Nanobody design against a Flavobacterium lipid A phosphoethanolamine transferase

The target is a lipid A phosphoethanolamine transferase from an unclassified Flavobacterium, possibly just one domain of it. The site lies mostly on strands, with a few loop residues, and mixes hydrophobic side chains with charged ones.

Target: MALILIIYRRYLWFSSLEYQSSFAGSNNRNTINTTLYENLLLRYFGKNWIGADIAFRYNATLDGFQNNSYLEFGRKFTPNNMFYIHPSVAFGGQKAYNYGIEVGILTLF

Starting nanobody: DVQLVESGGGLVQPGGSLRLSCAASESISRFLLMAWYRQGPGEQRELVAVITRRGSTYYADSVKGRFTISRDNAKNMVYLLMSNLRPEDTAVYYCNRLPPGPWGQGTQVTVSS

Modelled complex:
Amino acid sequence: MALILIIYRRYLWFSSLEYQSSFAGSNNRNTINTTLYENLLLRYFGKNWIGADIAFRYNATLDGFQNNSYLEFGRKFTPNNMFYIHPSVAFGGQKAYNYGIEVGILTLF
Amino acid sequence: DVQLVESGGGLVQPGGSLRLSCAASESISRFLLMAWYRQGPGEQRELVAVITRRGSTYYADSVKGRFTISRDNAKNMVYLLMSNLRPEDTAVYYCNRLPPGPWGQGTQVTVSS
């Protein structure tokens, strides 16, 4: 459930605290009980955008935190093509990675 | 151009339920925010529900408690489960990223007795 969503022209701030639980059909190995607190700030500048996100996730099944943070930068070159770069870091006792970077071009057909 | 393919609309009675689906030619999980919007007759397009890449959600007050946005990463789909539908929910429903990119054709939802 979101706590805050503010959209003003080219700014967006999203903040939420939420429980996530497993799907029906798997009772033992795929049970997921997590608490997620997330803050996302996104600003759009003409054809560019910048986003910053931090999340704190407690995974009750693993009894540990799986937190991460990311930045994202992107630009539309044409109405149908855009570039993005998405560096991220993870932290917490049950983190799945240390850091990452995702880079690509998205073509909108 | 990317087509965001909305589906699942139709004619329902008040109190009924529908599930809308959103698919794109590319992975929807790449967008930081996905959203459902709607536009009723003679109205401006309005935001209905938001889901973040991580799965956090936001709902407009007019639909809170009745609508549920979700996603299925395995199928690369975003859904809107609409329950306890009312005549004022009649609109063309669109999915898009937030901030919005190009709009698809949408899917018509009509709630009438």
């Amino acid at each position: 459930m979101a706590l805050i969503l503010i959209i003003y022209r080219r700014y967006l701030w999203f903040s939420s605290l939420e429980y996530q639980s497993s799907f029906a059909g798997s009772n033992n190995r795929n049970t997921i009980n997590t608490t997620l607190y997330e803050n996302l700030l996104l600003r759009y500048f003409g054809k560019n955008w910048i986003g910053a996100d931090i999340a704190f996730r407690y995974n009750a099944t693993l009894d540990g935190f799986q937190n991460n943070s990311y930045l994202e930068f992107g630009r539309k070159f044409t109405p149908n093509n855009m570039f993005y770069i998405h560096p991220s870091v993870a932290f917490g006792g049950q983190k799945a990675y240390n850091y990452g970077i995702e880079v690509g071009i998205l073509t909108l057909f | 151009d990317v087509q965001l393919v909305e589906s699942g609309g139709g004619l329902v009675q008040p109190g009924g339920s529908l599930r809308l689906s959103c698919a794109a030619s590319e992975s929807i999980s790449r967008f930081l925010l996905m959203a459902w919007y709607r536009q009723g007759p003679g109205e401006q397009r309005e935001l209905v529900a938001v889901i973040t890449r991580r799965g956090s959600t936001y709902y407009a007050d007019s639909v809170k408690g009745r609508f549920t946005i979700s996603r299925d990463n395995a199928k690369n789909m975003v859904y809107l489960l609409m329950s306890n539908l009312r005549p004022e929910d009649t609109a063309v429903y669109y999915c898009n990223r937030l901030p919005p990119g190009p709009w698809g054709q949408g899917t018509q939802v009509t709630v009438s007795s």

All structures and binding outcomes here are computed rather than measured. Numbering is sequential along each chain, not by an antibody scheme. Edits are always to the binder, and each step is made on the incumbent, the best design so far.

1. Pro100→Phe changes a CDR3 proline with no steady target contact. Swap it in and the binder ends up stronger, by prediction. The ring packs on target Ile7 and Arg10, probably burying surface that proline leaves uncovered. Phe100 is carried forward.

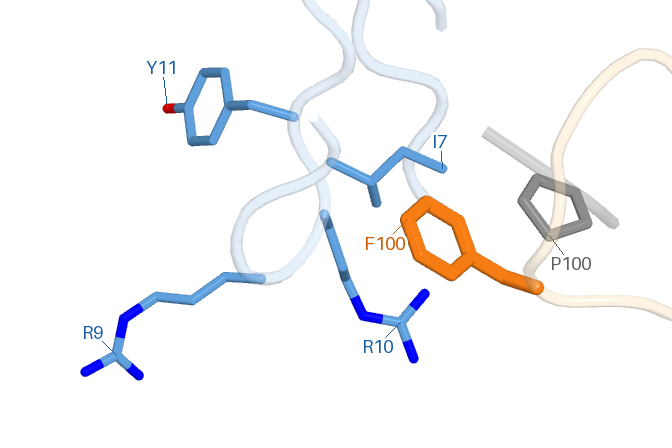
Pro100→Phe near target Ile7 and Arg10, with the old side chain gray, the new one orange and target residues blue. Only one of the repeated predictions is pictured each time, with dashes for its possible hydrogen bonds; some don't hold up in repeat predictions, and the text doesn't count them.

2. Arg30→Ser replaces a CDR1 arginine that salt-bridges target Glu72 and Glu102, hydrogen-bonds to His86 and packs on Tyr84 and Leu106. The predicted call is reduced binding. Serine keeps only target Tyr84, likely because it lacks the reach and charge to engage the glutamates.

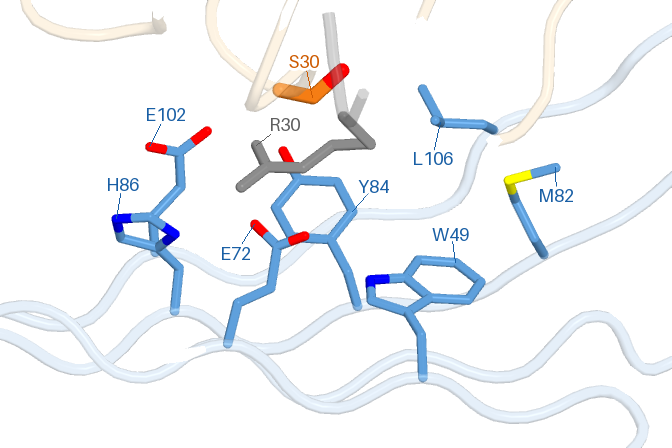
Arg30→Ser with target Glu72, Tyr84 and Glu102.

3. Arg30→Ser + Phe100→Pro removes the same salt bridges along with the packing on target Ile7 and Arg10. Predicted affinity stands far below the incumbent's. No reliable pose emerges, and comparison with step 2 suggests that Phe100 helps hold the Ser30 binder in place.

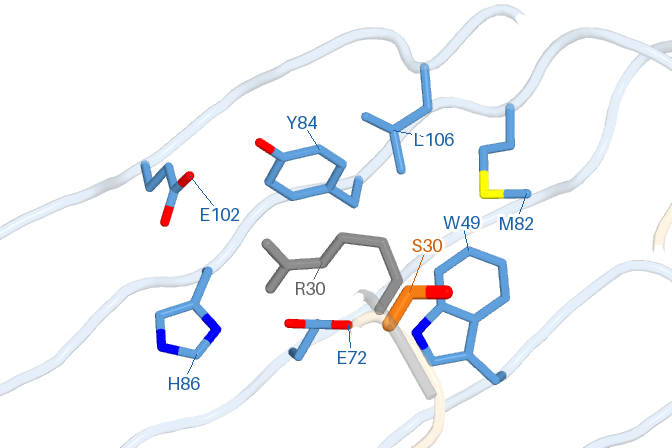
Arg30→Ser beside target Glu72, His86 and Glu102.

4. Arg30→Ile + Phe31→Ile + Thr52→Asn changes that arginine, a neighbor grazing target Tyr44, and a CDR2 threonine contacting target Phe14 and Glu38. The binder bearing them underperforms the incumbent in the model. Ile30 packs on target Tyr84 and Leu106, Ile31 brushes Leu106, and Asn52 still hydrogen-bonds to Glu38. The missing salt bridges are a plausible cost.

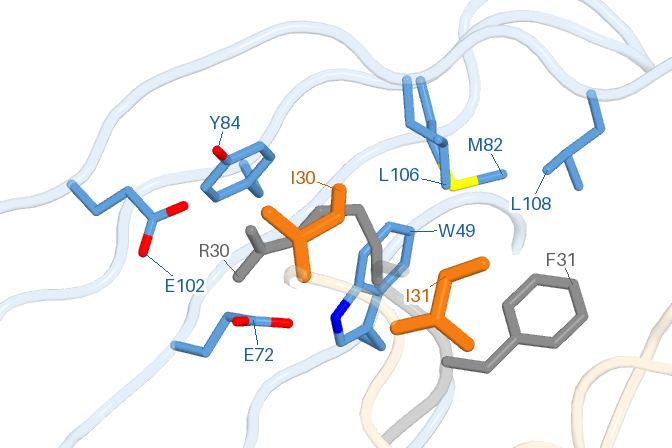
Arg30→Ile + Phe31→Ile with target Glu72, Tyr84 and Leu106.

5. Arg30→Asn + Leu33→Trp + Thr52→Tyr revisits positions 30 and 52 and enlarges a CDR1 leucine resting on target Leu12, Phe14 and Leu40. The expected result is a far weaker binder. The model cannot place it with confidence, so lost charge and added bulk both remain suspects.

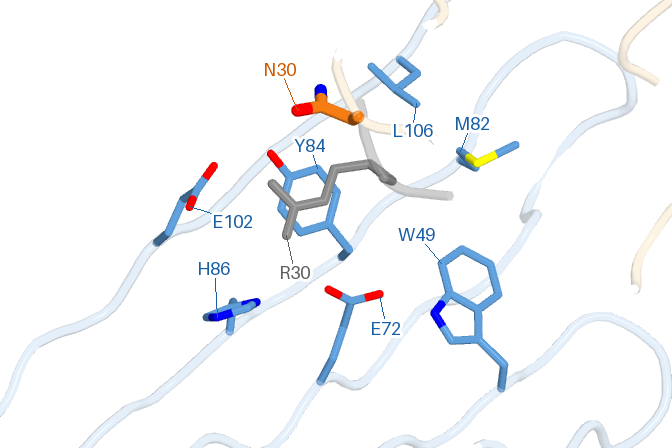
Arg30→Asn near target Glu72, Tyr84 and Glu102.

6. Leu33→Tyr + Pro99→Leu changes that leucine and a CDR3 proline lying against target Ile7. The prediction is sharply reduced binding. There is no dependable pose to explain it, though a hydroxyl may sit poorly in the hydrophobic patch.

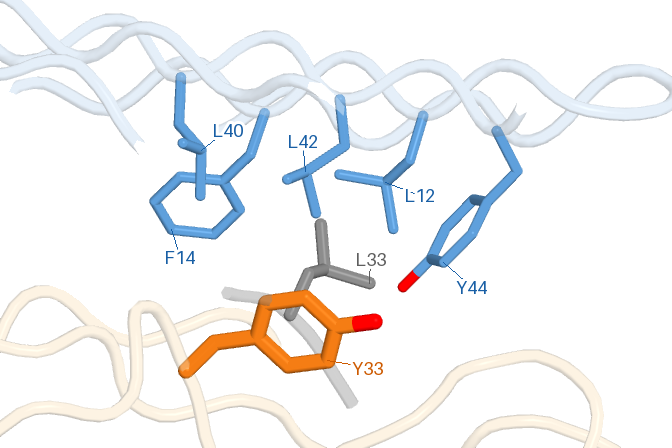
Leu33→Tyr with target Leu12, Phe14 and Leu40.

7. Gly55→Glu + Leu98→Met + Phe100→Val alters a CDR2 glycine skimming target Glu18, a CDR3 leucine on target Tyr44, and the ring from step 1. Computed affinity falls below the incumbent's. Met98 adds target Leu42, but Val100 has no steady contact and Glu55 lies near the like-charged target Glu18. Either drawback could contribute.

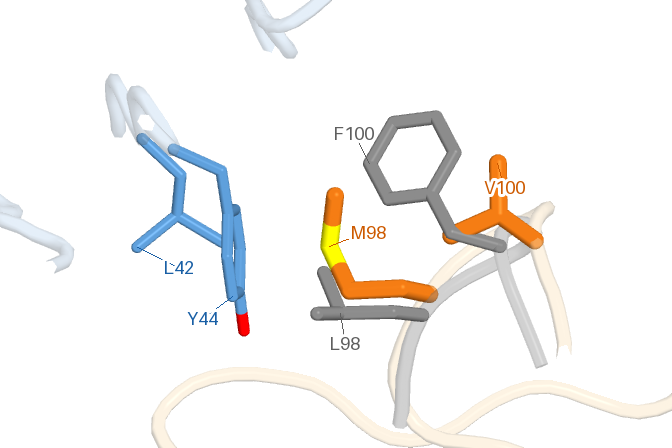
Leu98→Met + Phe100→Val, shown with target Leu42 and Tyr44.

8. Leu33→Asp + Thr57→Phe replaces the leucine on the hydrophobic patch and a CDR2 threonine hydrogen-bonded to target Glu18. This binder is predicted to trail the incumbent. The pose shifts, Asp33 hardly reaches the target, and Phe57 packs on target Glu18, keeping only the backbone hydrogen bond. A carboxylate probably suits this greasy patch badly.

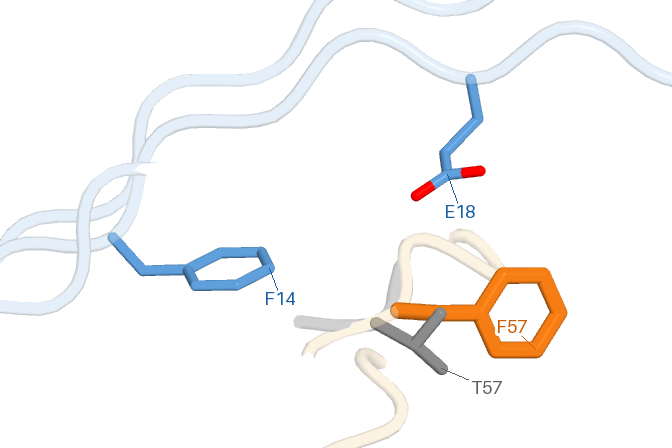
Thr57→Phe with target Phe14 and Glu18.

9. Leu98→Phe enlarges the side chain on target Tyr44. With it, the modelled binder ends up weaker. Phenylalanine keeps target Tyr44 and adds Trp49, so the contacts do not explain the loss.

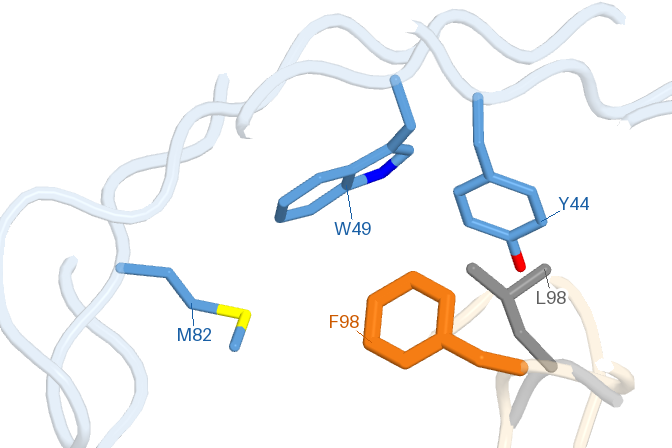
Leu98→Phe among target Tyr44, Trp49 and Met82.

10. Arg54→Tyr + Ser56→Tyr + Pro99→Tyr changes the proline on target Ile7 and two CDR2 residues. Arg54 salt-bridges target Glu38 and Asp53, while Ser56 packs on target Phe14 and hydrogen-bonds to Glu38. The predicted call is much poorer binding. No trustworthy pose forms, perhaps because the rings crowd out these polar contacts.

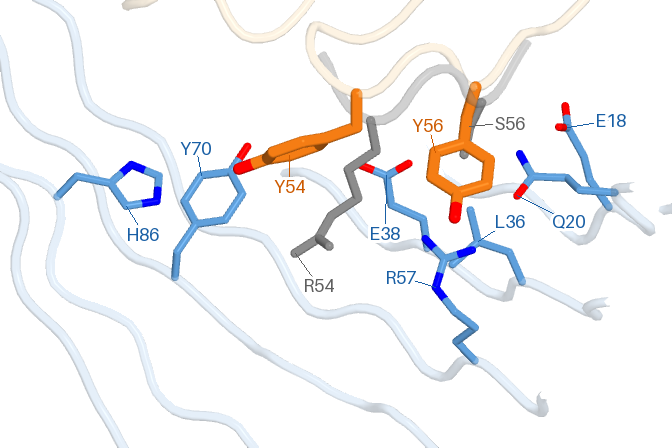
Arg54→Tyr + Ser56→Tyr near target Glu18, Glu38 and Arg57.

11. Arg54→Asn + Thr57→Lys + Leu98→Phe revisits the contacts with target Glu18 and Tyr44 and replaces Arg54, whose salt bridges bring it close to the positive target Arg57. Predicted affinity stands above the incumbent's. Asn54 hydrogen-bonds to target Glu38, Asp53 and Asn68, with a backbone hydrogen bond to Arg57. Lys57 salt-bridges target Glu18, and Phe98 packs as in step 9. Since Phe98 alone loses, the CDR2 pair appears to make the difference, plausibly by relieving repulsion and placing the charge better. All three are kept.

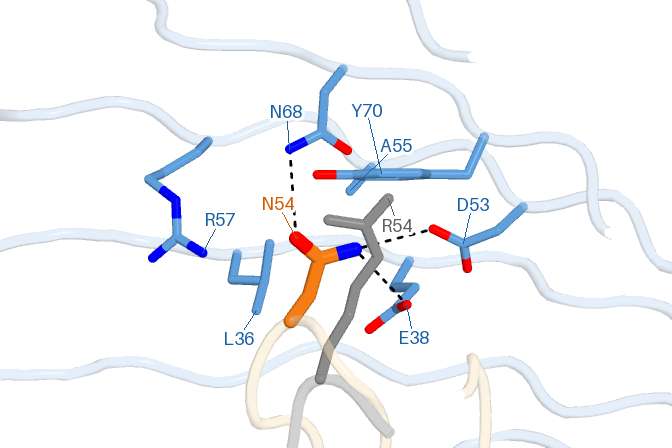
Arg54→Asn with target Glu38, Asp53, Arg57 and Asn68.

12. Phe31→Leu + Ser56→Asp + Phe98→Ile removes a ring now on target Tyr84, His86 and Leu106, a hydroxyl bonded to target Ser16 and Glu38, and the ring on target Tyr44 and Trp49. The variant falls far short of the incumbent in the model. Its pose is uncertain, but an acid beside target Glu38 and reduced aromatic packing are both possible causes.

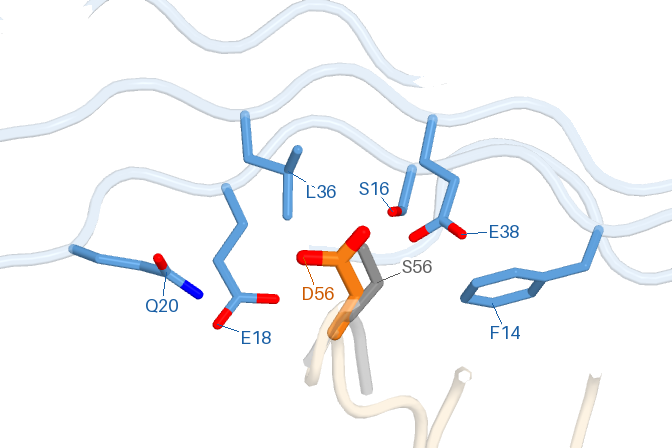
Ser56→Asp near target Ser16, Glu18 and Glu38.

13. Leu33→Phe + Pro99→Ile changes residues now touching target Leu12, Leu40 and Leu42, and target Ile7 and Tyr44, respectively. Swap them in and the binder is predicted to be stronger. Phe33 packs only on target Leu42, while Ile99 keeps proline's contacts and adds target Leu12. The binder's N-terminus also gains contacts around target Thr107. Better hydrophobic fit may be responsible, though the contrast with the similar step 6 is unexplained. Both edits are kept.

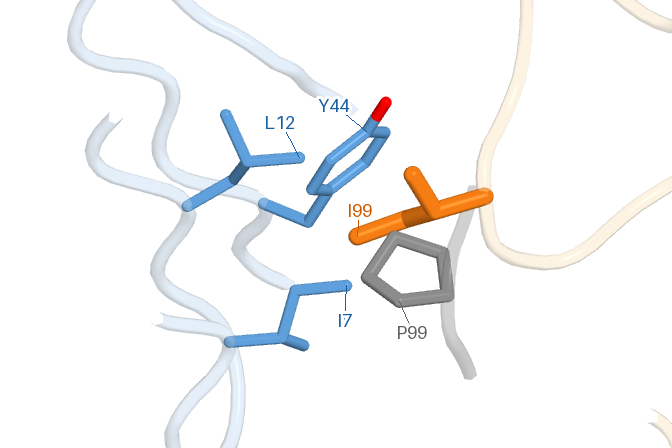
Pro99→Ile with target Ile7, Leu12 and Tyr44.

14. Lys57→His + Arg97→Trp + Phe98→Tyr replaces the lysine at target Glu18, a CDR3 arginine salt-bridged to target Glu72, and a ring now on target Trp49, Met82, Leu106 and Leu108. The computed verdict is reduced binding. His57 hydrogen-bonds to target Glu18, Trp97 takes over Met82 and Leu108, and Tyr98 moves to Leu42 and Glu72. Displacing the ring at 98 may be costly.

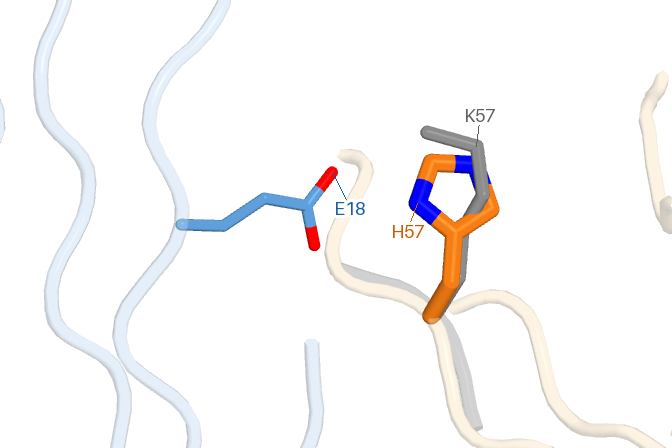
Lys57→His beside target Glu18.

15. Val50→Met + Arg97→Asn changes a CDR2 valine just brushing target Leu5 and the arginine paired with target Glu72. Expected affinity rises above the incumbent's. Met50 packs on target Phe14, Asn97 only grazes target Leu106 and Leu108, and binder Arg30 gains a salt bridge to target Glu102. The Glu72 bridge thus seems dispensable here, but neither edit can be credited alone. Both are kept.

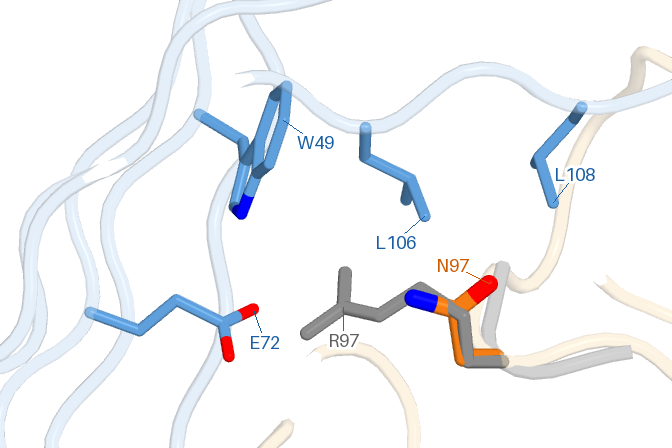
Arg97→Asn near target Glu72, Leu106 and Leu108.

16. Phe31→Tyr + Pro102→Leu alters a ring on target Glu72, Tyr84, His86 and Leu106 and a CDR3 proline on target Asn80, Leu108 and Phe109. The binder bearing them is predicted to underperform the incumbent. Tyr31 retains only target Leu106, and Leu102 merely skims target Pro79 and Asn80. Lost packing at both positions is the likely reason.

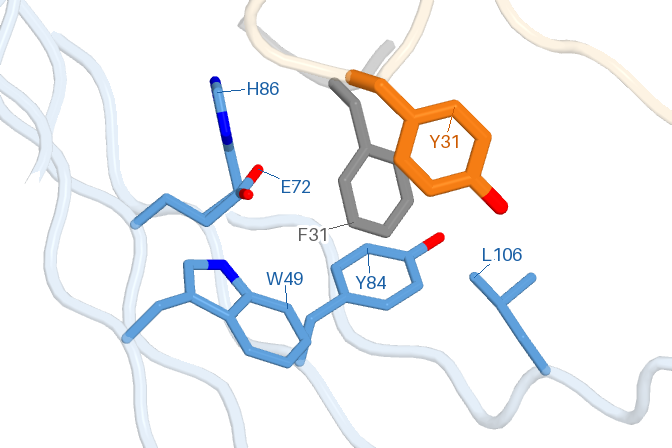
Phe31→Tyr with target Glu72, Tyr84, His86 and Leu106.

The best design comes from step 15 and carries Leu33→Phe + Val50→Met + Arg54→Asn + Thr57→Lys + Arg97→Asn + Leu98→Phe + Pro99→Ile + Pro100→Phe. It is predicted to bind far better than the start, with a confidently modelled interface.

Final nanobody: DVQLVESGGGLVQPGGSLRLSCAASESISRFLFMAWYRQGPGEQRELVAMITRNGSKYYADSVKGRFTISRDNAKNMVYLLMSNLRPEDTAVYYCNNFIFGPWGQGTQVTVSS

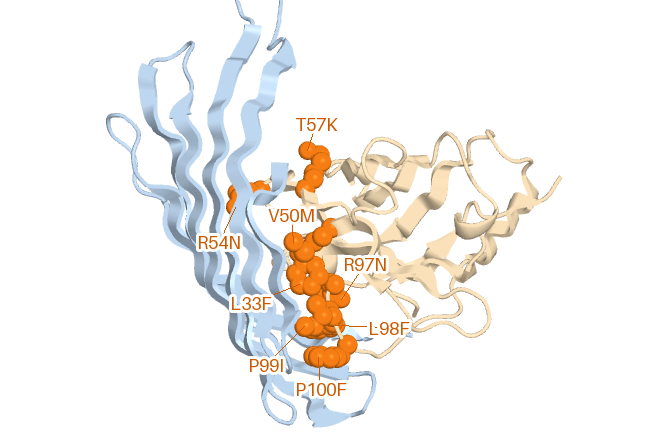
The final complex, with the target pale blue, the binder pale orange and side chains that differ from the start as orange spheres.

The predictions favor hydrophobic CDR3 side chains: Phe98, Ile99 and Phe100 all meet target Tyr44 in the final model, and Pro102 covers target Leu108 and Phe109. In CDR1 they favor Arg30 toward target Glu102, Phe31 on target Tyr84 and Leu106, and Phe33 on target Leu40 and Leu42. In CDR2 they favor compact, neutral hydrogen bonders at 52, 54 and 56 around target Glu38, lysine at 57 facing target Glu18, and Met50 on target Phe14.

They disfavor losing Arg30 or Phe100, and designs with acids at 33, 55 or 56, tyrosine or tryptophan at 33, or tyrosines around target Glu38. Only the preferences at 30 and 100 have support from single edits. The rest depend on combinations, and Phe98 is favored only in company.